A protein surface that mixes greasy side chains with charged ones poses a double problem. A binder has to cover the nonpolar groups snugly, yet give a partner to any charge it takes out of water. The largely helical site considered here, on a pyrin domain-containing protein from Pelobates, is such a surface.

Target sequence: MARTTRGLILSALEDLLEVDFRRFKNHLNDATIITGFGPIPRGRLENADRMDTANIVYNHFSERNSLIATIITLEAIDQRSLADRLRNEIPANYQADLR

The starting binder is a 120-residue nanobody: QVQLVETGGGLVQAGGSLRLSCAASGNILSIYDMGWFRQAPGKQRELVAAILPEGLTLYADSVKGRFTISRDNTKGSVYLQMNSLKPEDTAVYYCAAQDPSGSSLSWDYWGRGTQVTVSS

In silico complex, binder last:
């Protein structure tokens, strides 16, 4: 299966422990992660599983911004190795968009 | 209209250093994603490093620990400090810019490129 932005986000969320997944969602609700995009309302997140949350992030921030927002949020909750893994995927994703 | 001009390319021996500069018109560094790409003969163009308006820096695995991207918003310039250069770093290096608020997945603005050649 080709790696998509939504799939990359989901893969990272699947690797979070439940407590860290809750911290991830709390940060999405509490913060302005990218200028021009507001926090995601708590009502959208509180019962969202990892797949739901990946879709919500993808749709809220748009394609590229959703991956960047995920990386920033993972760093904010002290999940640096997952954030670094996603950083490493960005060059490949950019290359797929080049002519 | 955004214009990007690269300088600082040249010939350098393996293990050496170069600093590339990209002058960006239009006061865009606080708004746009800025990146350095490279293309070696017969290869696809690849992202080397990027710096985002939020301050996040991104690097290709092949350059981590050796290259550093930075910016000076006052001068409107983005830099790529390249240390411990290897022959495989030989390529044309391009500065590029992308509006992160758009739905496009393409980098919208490109410089003309500057040649970097690393001799063994």
């Amino acid at each position: 299966m080709a790696r998509t932005t939504r799939g990359l986000i989901l893969s990272a969320l699947e690797d979070l422990l439940e407590v860290d997944f809750r911290r991830f969602k709390n940060h999405l609700n509490d913060a302005t992660i990218i200028t021009g995009f507001g926090p995601i309302p708590r009502g959208r997140l509180e019962n969202a599983d990892r797949m739901d949350t990946a879709n919500i992030v993808y749709n809220h921030f748009s394609e590229r911004n959703s991956l960047i927002a995920t990386i920033i949020t993972l760093e904010a909750i002290d999940q640096r190795s997952l954030a670094d893994r996603l950083r490493n995927e960005i060059p490949a994703n950019y290359q797929a968009d080049l002519r | 209209q955004v214009q990007l001009v690269e300088t600082g390319g040249g010939l350098v021996q393996a293990g050496g250093s170069l600093r590339l500069s990209c002058a960006a018109s239009g006061n865009i560094l606080s708004i746009y994603d800025m990146g350095w790409f490279r293309q070696a003969p017969g290869k696809q163009r690849e992202l080397v490093a990027a710096i985002l308006p939020e301050g996040l820096t991104l690097y290709a695995d092949s350059v981590k620990g050796r290259f550093t991207i930075s910016r000076d918003n006052t001068k409107g310039s983005v830099y790529l400090q390249m240390n411990s250069l290897k022959p495989e770093d030989t390529a044309v290096y391009y500065c590029a810019a992308q509006d992160p608020s758009g739905s496009s997945l393409s980098w919208d603005y490109w410089g003309r490129g500057t040649q970097v050649t690393v001799s063994s």

All structures and binding effects here are computed, not measured. Residues are numbered sequentially along each chain, without an antibody numbering scheme. Each design is built on the best so far, called the reference. The first reference is the starting nanobody, which has no reliable predicted position on the target.

## Design 1: Y32F+D33N+L56F+S106G

In the Y32F+D33N+L56F+S106G variant, the binder's predicted hold on the target is weaker. The substitutions span all three binding loops (CDRs), but neither version can be placed confidently, so contacts offer no explanation.

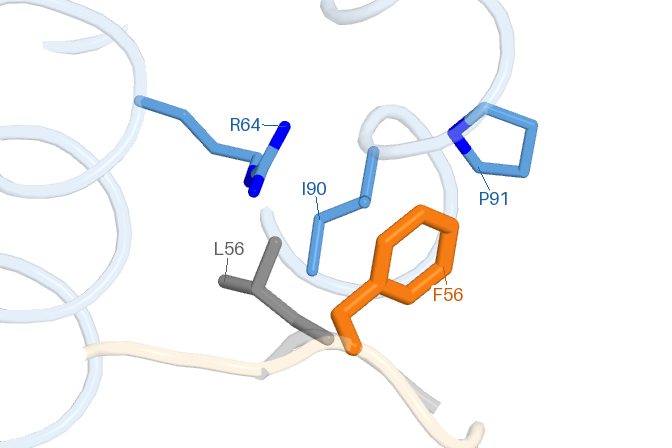
L56F near target Arg64, Ile90 and Pro91, with the old binder laid onto the new pose (old side chain gray, new orange, target residues blue). Dashes in these pictures mark polar contacts in a single prediction; the text follows the consensus of the predictions, so the two can differ.

## Design 2: L56G

Modelled engagement by the L56G variant wanes. Glycine strips a nonpolar side chain from CDR2 and loosens the backbone; with the pose uncertain, either could matter.

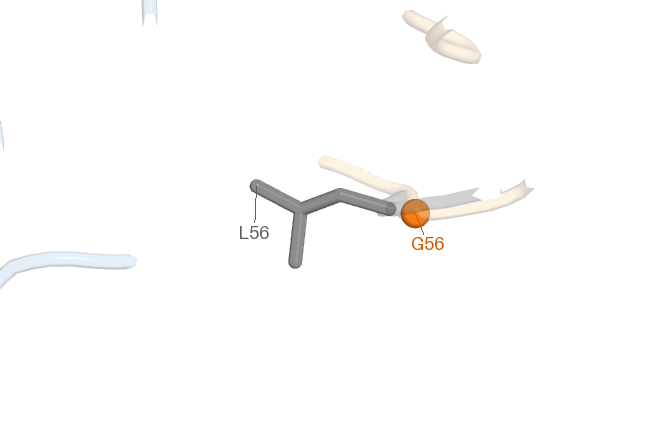
L56G, with the old binder laid onto the new pose and no target residue nearby.

## Design 3: D33N+E54Q+Q98R

Judged against the reference, D33N+E54Q+Q98R confers diminished predicted binding. Two acids become amides and an arginine arrives, making the loops more positive, but there is no dependable pose to interpret.

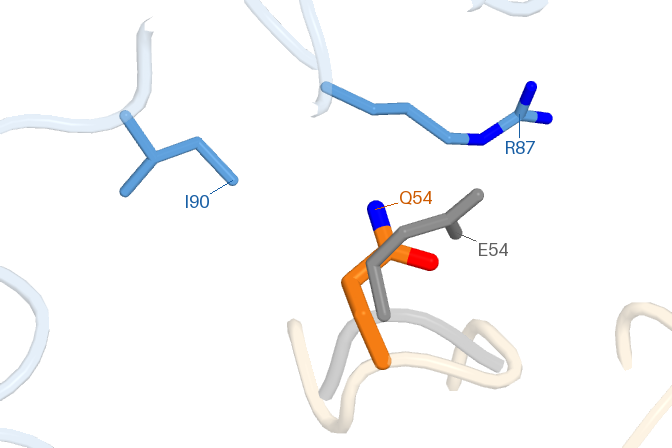
E54Q near target Arg87 and Ile90, with the old binder laid onto the new pose.

## Design 4: D33T+L56F+S101R+W107Y

The D33T+L56F+S101R+W107Y variant is computed to be a weaker binder. Charge and aromatic bulk change together, the placement stays unresolved, and the starting sequence remains the reference.

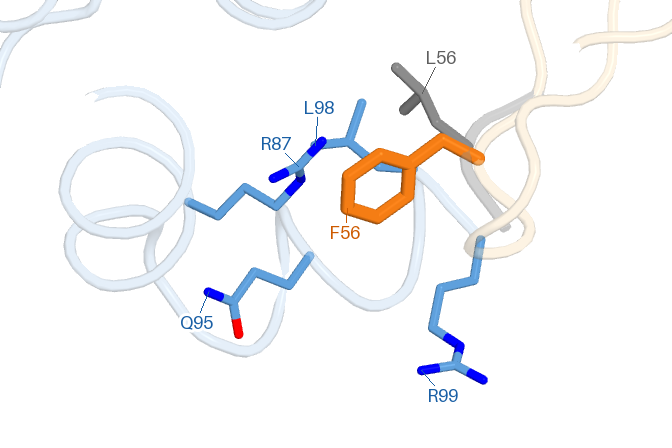
L56F near target Arg87, Gln95, Leu98 and Arg99, with the old binder laid onto the new pose.

## Design 5: L105F

With L105F in place, the binder is predicted to outbind the reference, and replaces it. A defined pose emerges, with Phe105 in CDR3 lying against target Glu63, Arg64, Asn93 and Tyr94. A broad, flat ring probably fills this space between helices better than branched leucine.

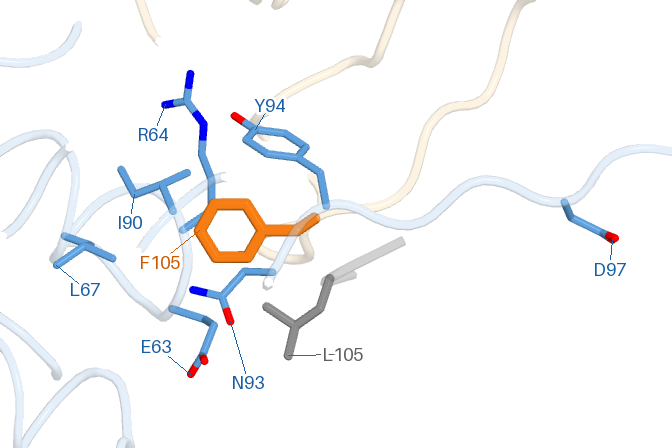
L105F among target Glu63, Arg64, Asn93 and Tyr94.

## Design 6: T57G

With T57G installed, the nanobody is expected to prove an inferior binder. Its Thr57, in CDR2, makes a backbone hydrogen bond to target Arg87, whereas the variant has no settled pose. Glycine keeps those backbone atoms, so added flexibility may be the cost.

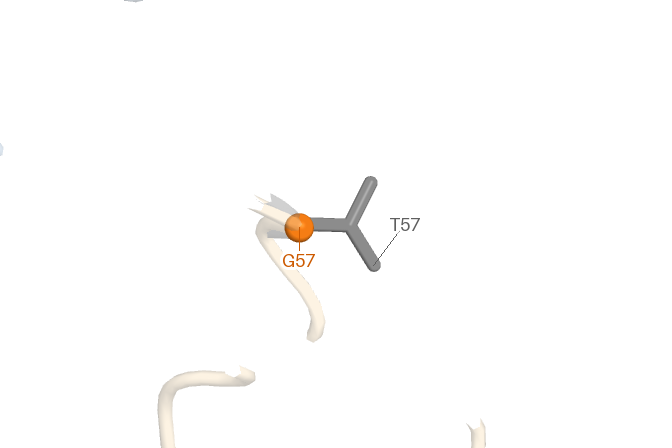
T57G, with no target residue close enough to draw.

## Design 7: E54D

In the E54D variant, the predicted hold is far weaker. Glu54 in the binder's CDR2 rests against target Ile72; with aspartate, the placement becomes uncertain. The charge is the same, which suggests that glutamate's extra reach matters.

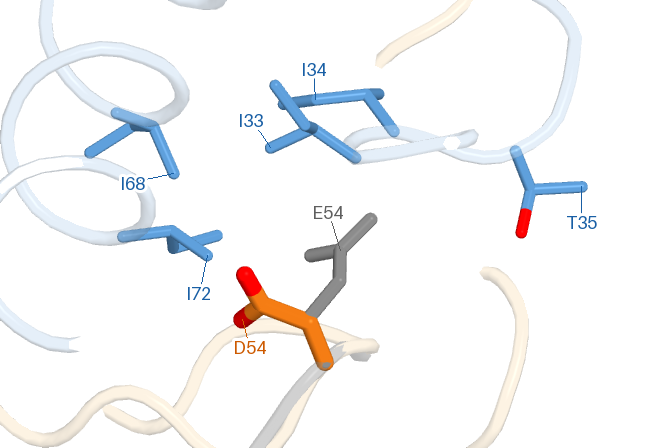
E54D laid onto the earlier pose, near target Ile34, Ile68 and Ile72.

## Design 8: S103G+S106E+W107F

Modelled engagement by the S103G+S106E+W107F variant intensifies, and all three CDR3 substitutions carry forward. Binder Gly103 preserves a backbone-to-backbone hydrogen bond with target Arg64, and Phe107 meets target Tyr94 as tryptophan does. Binder position 106, previously without a lasting contact, now grazes target Asp97. These small differences neither explain the gain nor single out its source.

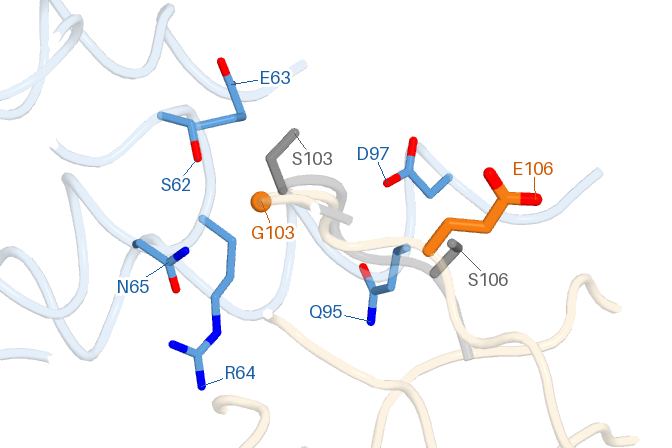
S103G and S106E near target Glu63, Arg64, Gln95 and Asp97.

## Design 9: S104F

Against the reference, S104F confers diminished predicted binding. The CDR3 serine only brushes target Arg64, while phenylalanine presses against target Arg64, Leu67, Ile90 and Tyr94. Binder Thr57 also regains its backbone bond to target Arg87.

However, binder Asp33 loses its hydrogen bond to target Tyr94, and binder Glu54 and Leu58 part from target Ile34 and Tyr94, respectively. The ring seems to make room for itself at its neighbours' expense.

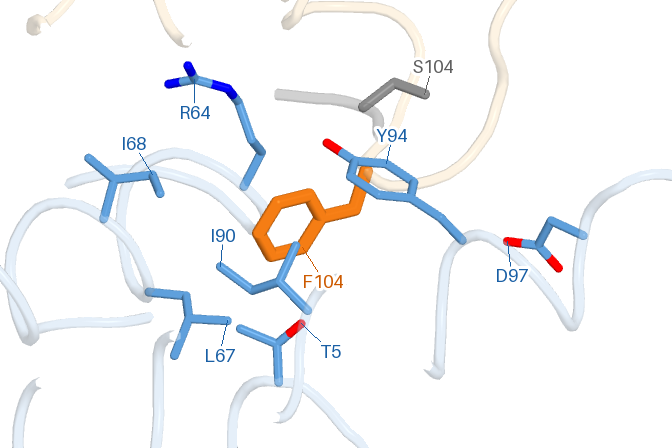
S104F beside target Arg64, Leu67, Ile90 and Tyr94.

## Design 10: L58V

The L58V variant is computed to be a far stronger binder and becomes the reference. In CDR2, leucine contacts target Arg87, Ile90 and Tyr94, while valine sits on target Ile90 and Pro91.

Elsewhere, binder Arg45 gains a backbone hydrogen bond to target Gln95, and binder Ala50 and Phe105 reach target Tyr94 and Asp97, respectively. The shorter side chain plausibly lets the surrounding surface settle closer.

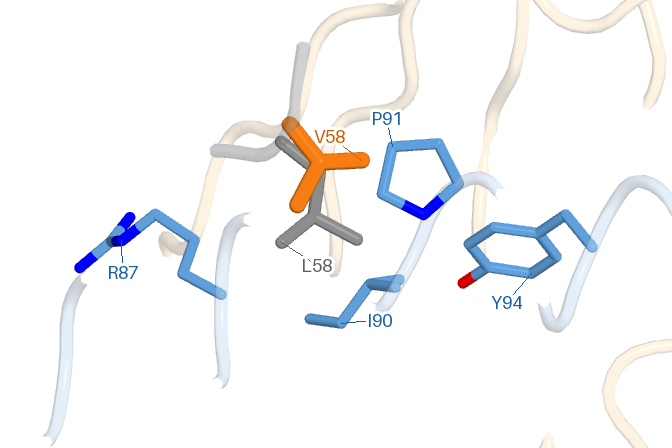
L58V beside target Arg87, Ile90, Pro91 and Tyr94.

## Design 11: D33E+E54I+L56A+S104E

With D33E+E54I+L56A+S104E in place, the binder is predicted to fall far short of the reference, and its pose becomes unreliable. In the reference, binder Asp33 and Glu54 form salt bridges with target Arg64, while binder Leu56 covers target Ile68 and Ile71. The substitutions lengthen one acid, remove the other, shrink the leucine and add negative charge near target Asp97. Any of these could contribute.

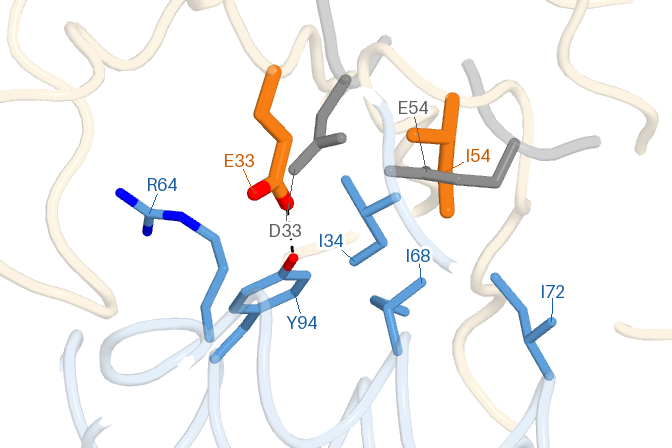
E54I and D33E with target Ile34, Arg64, Ile68, Ile72 and Tyr94.

## Design 12: I31T

With I31T installed, the nanobody is expected to bind about equally well. Neither side chain at this CDR1 position keeps a contact with the target, which probably explains the tolerance. The reference keeps isoleucine.

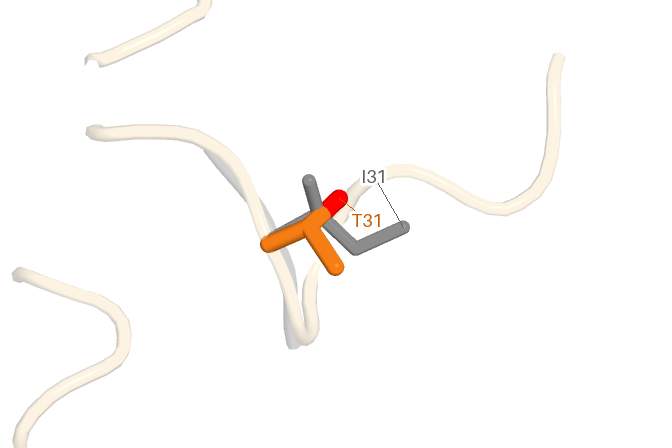
I31T, with no target residue within drawing range.

## Design 13: Y59M+G103N+S104D

In the Y59M+G103N+S104D variant, the predicted hold is weaker. Binder position 59 skims target Pro91 either way. In CDR3, Asn103 trades the backbone bond with target Arg64 for glancing contacts along target residues 61 to 65, and Asp104 puts a like charge beside target Asp97. Both the lost bond and repulsion are plausible costs.

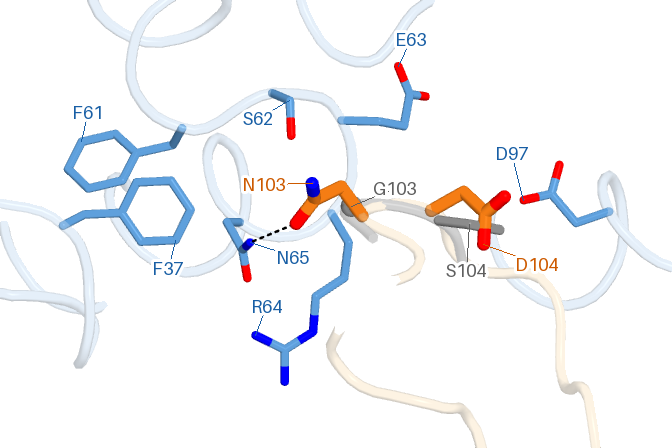
G103N and S104D near target Phe61 through Asn65, and Asp97.

## Design 14: F105L

Modelled engagement by the F105L variant wanes sharply. Leucine still meets target Glu63, Arg64, Asn93 and Tyr94, but gives up packing with target Leu67 and Asp97 and a backbone bond to the latter. Binder Arg45 and Leu47 lose their backbone bonds to target Gln95, and binder Ala50 leaves target Tyr94. This reversal of design 5 suggests that the ring helps seat the framework too.

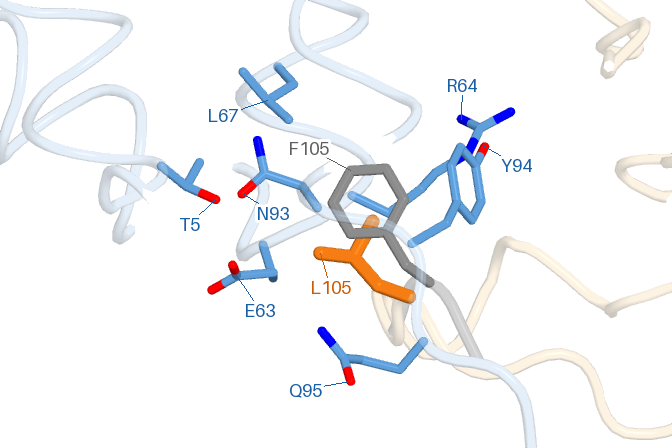
F105L among target Glu63, Arg64, Leu67, Asn93 and Tyr94.

## Design 15: D33E+P100D+S104G+E106K

Judged against the reference, D33E+P100D+S104G+E106K greatly diminishes predicted binding. Binder Pro100 leans on target Arg64 and makes a backbone hydrogen bond to target Asn65; aspartate does neither. Binder Glu33 keeps its predecessor's bonds, but binder Glu54 loses its salt bridge and its contact with target Ile68, and binder Leu47 its bond to target Gln95.

New backbone bonds from binder Gly104 and Lys106, to target Arg64 and Asp97 respectively, apparently cannot compensate. No single substitution can be blamed.

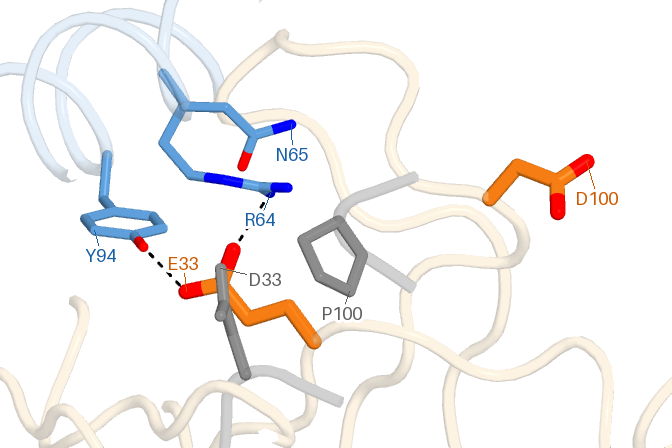
D33E and P100D with target Arg64, Asn65 and Tyr94.

## Design 16: F105D

The F105D variant is computed to be a far weaker binder. Aspartate holds none of the ring's contacts, and binder Arg45, Leu47 and Ala50 suffer the same losses as in design 14. A small acid is probably ill suited to a space flanked by target Glu63 and Asp97.

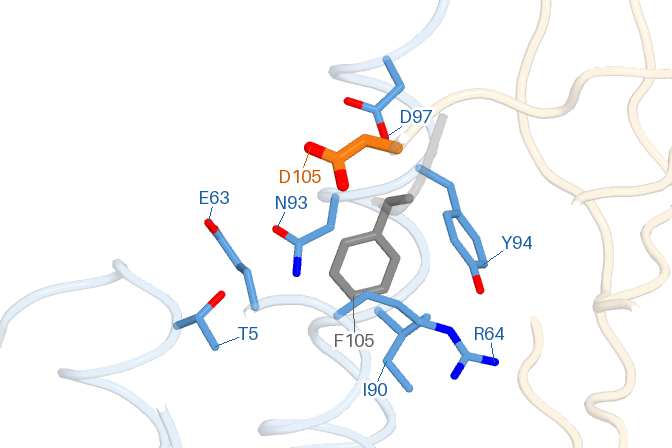
F105D near target Glu63, Arg64, Tyr94 and Asp97.

## Design 17: F105G

With F105G in place, the binder is predicted to underperform the reference by a wide margin. The ring's packing gives way to a backbone hydrogen bond with target Gln95, which loses its bonds to binder Arg45 and Leu47. Binder Phe37 shifts from target Leu98 to Ala96. The interface seems to rearrange without replacing what the ring supplies.

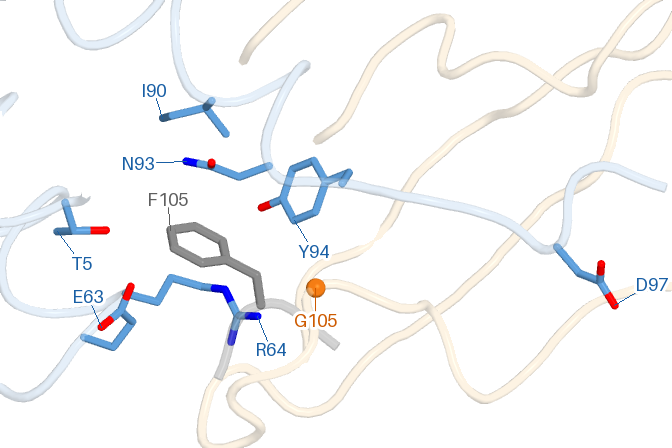
F105G near target Glu63, Arg64, Asn93 and Tyr94.

## Design 18: L29V+Q98S+S101R+S104G

With L29V+Q98S+S101R+S104G installed, the nanobody is expected to prove a superior binder, and becomes the reference. Its Val29, Ser98 and Arg101 make no lasting target contact, and light touches on target Tyr94 and Asp97 disappear from binder positions 98 and 104.

Binder Gly103, however, adds a backbone-to-backbone hydrogen bond with target Glu63. A second glycine next door may help the loop adopt that shape, though the substitutions are not tested separately.

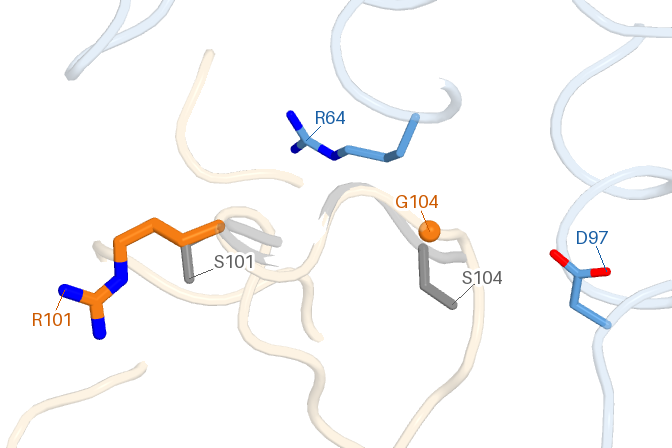
S104G and S101R with target Arg64 and Asp97.

## Design 19: L52I

In the L52I variant, the predicted hold is far weaker. Both side chains at this CDR2 position lie against target Ile68, so the contacts do not explain the drop. Isoleucine branches closer to the backbone, which might strain the local fit.

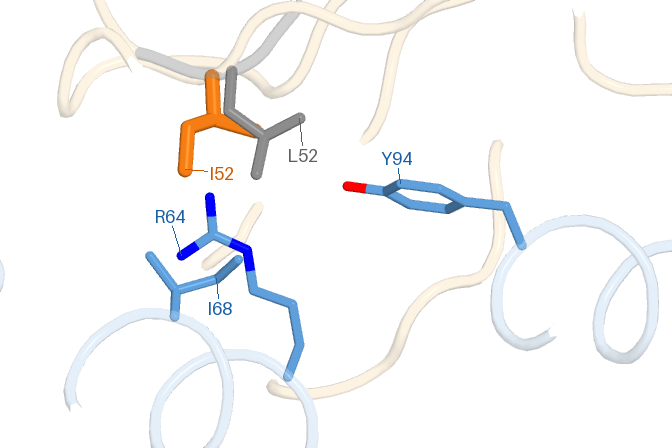
L52I beside target Arg64, Ile68 and Tyr94.

## What the target wants

The best overall is design 18, predicted to bind far better than the start. It carries L29V+L58V+Q98S+S101R+S103G+S104G+L105F+S106E+W107F.

Final sequence: QVQLVETGGGLVQAGGSLRLSCAASGNIVSIYDMGWFRQAPGKQRELVAAILPEGLTVYADSVKGRFTISRDNTKGSVYLQMNSLKPEDTAVYYCAASDPRGGGFEFDYWGRGTQVTVSS

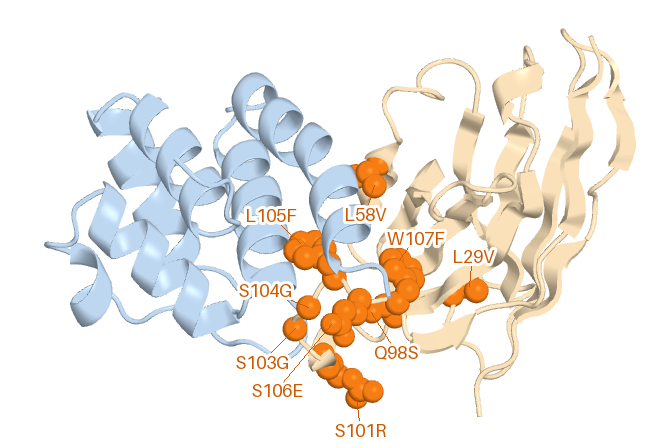
The final complex, with the target pale blue, the binder pale orange and side chains that differ from the start as orange spheres.

The predictions most clearly favor phenylalanine at binder position 105, against target Glu63, Arg64, Leu67, Asn93, Tyr94 and Asp97. They also favor a compact valine at binder position 58, over target Ile90 and Pro91, and leucine at 52, on target Ile68. Binder Leu56 extends that nonpolar cover to target Ile71.

Target Arg64 is paired with acids: binder Asp33, which also hydrogen-bonds to target Tyr94, and binder Glu54, long enough to lie across the target's isoleucines as well. In CDR3, Pro100 and Gly103 supply backbone bonds to target residues 63 to 65. Binder Leu47, Ala50 and Phe107 surround target Tyr94, while framework Phe37, Arg45 and Trp110 cover target Leu98.

In the binder, the predictions argue against losing the ring at 105, shortening the acid at 54, moving the branch at 52, or putting glycine at 56 or 57. Position 104 appears best kept small and, less certainly, uncharged. Overall they favor side chains that fit without disturbing the contacts around them.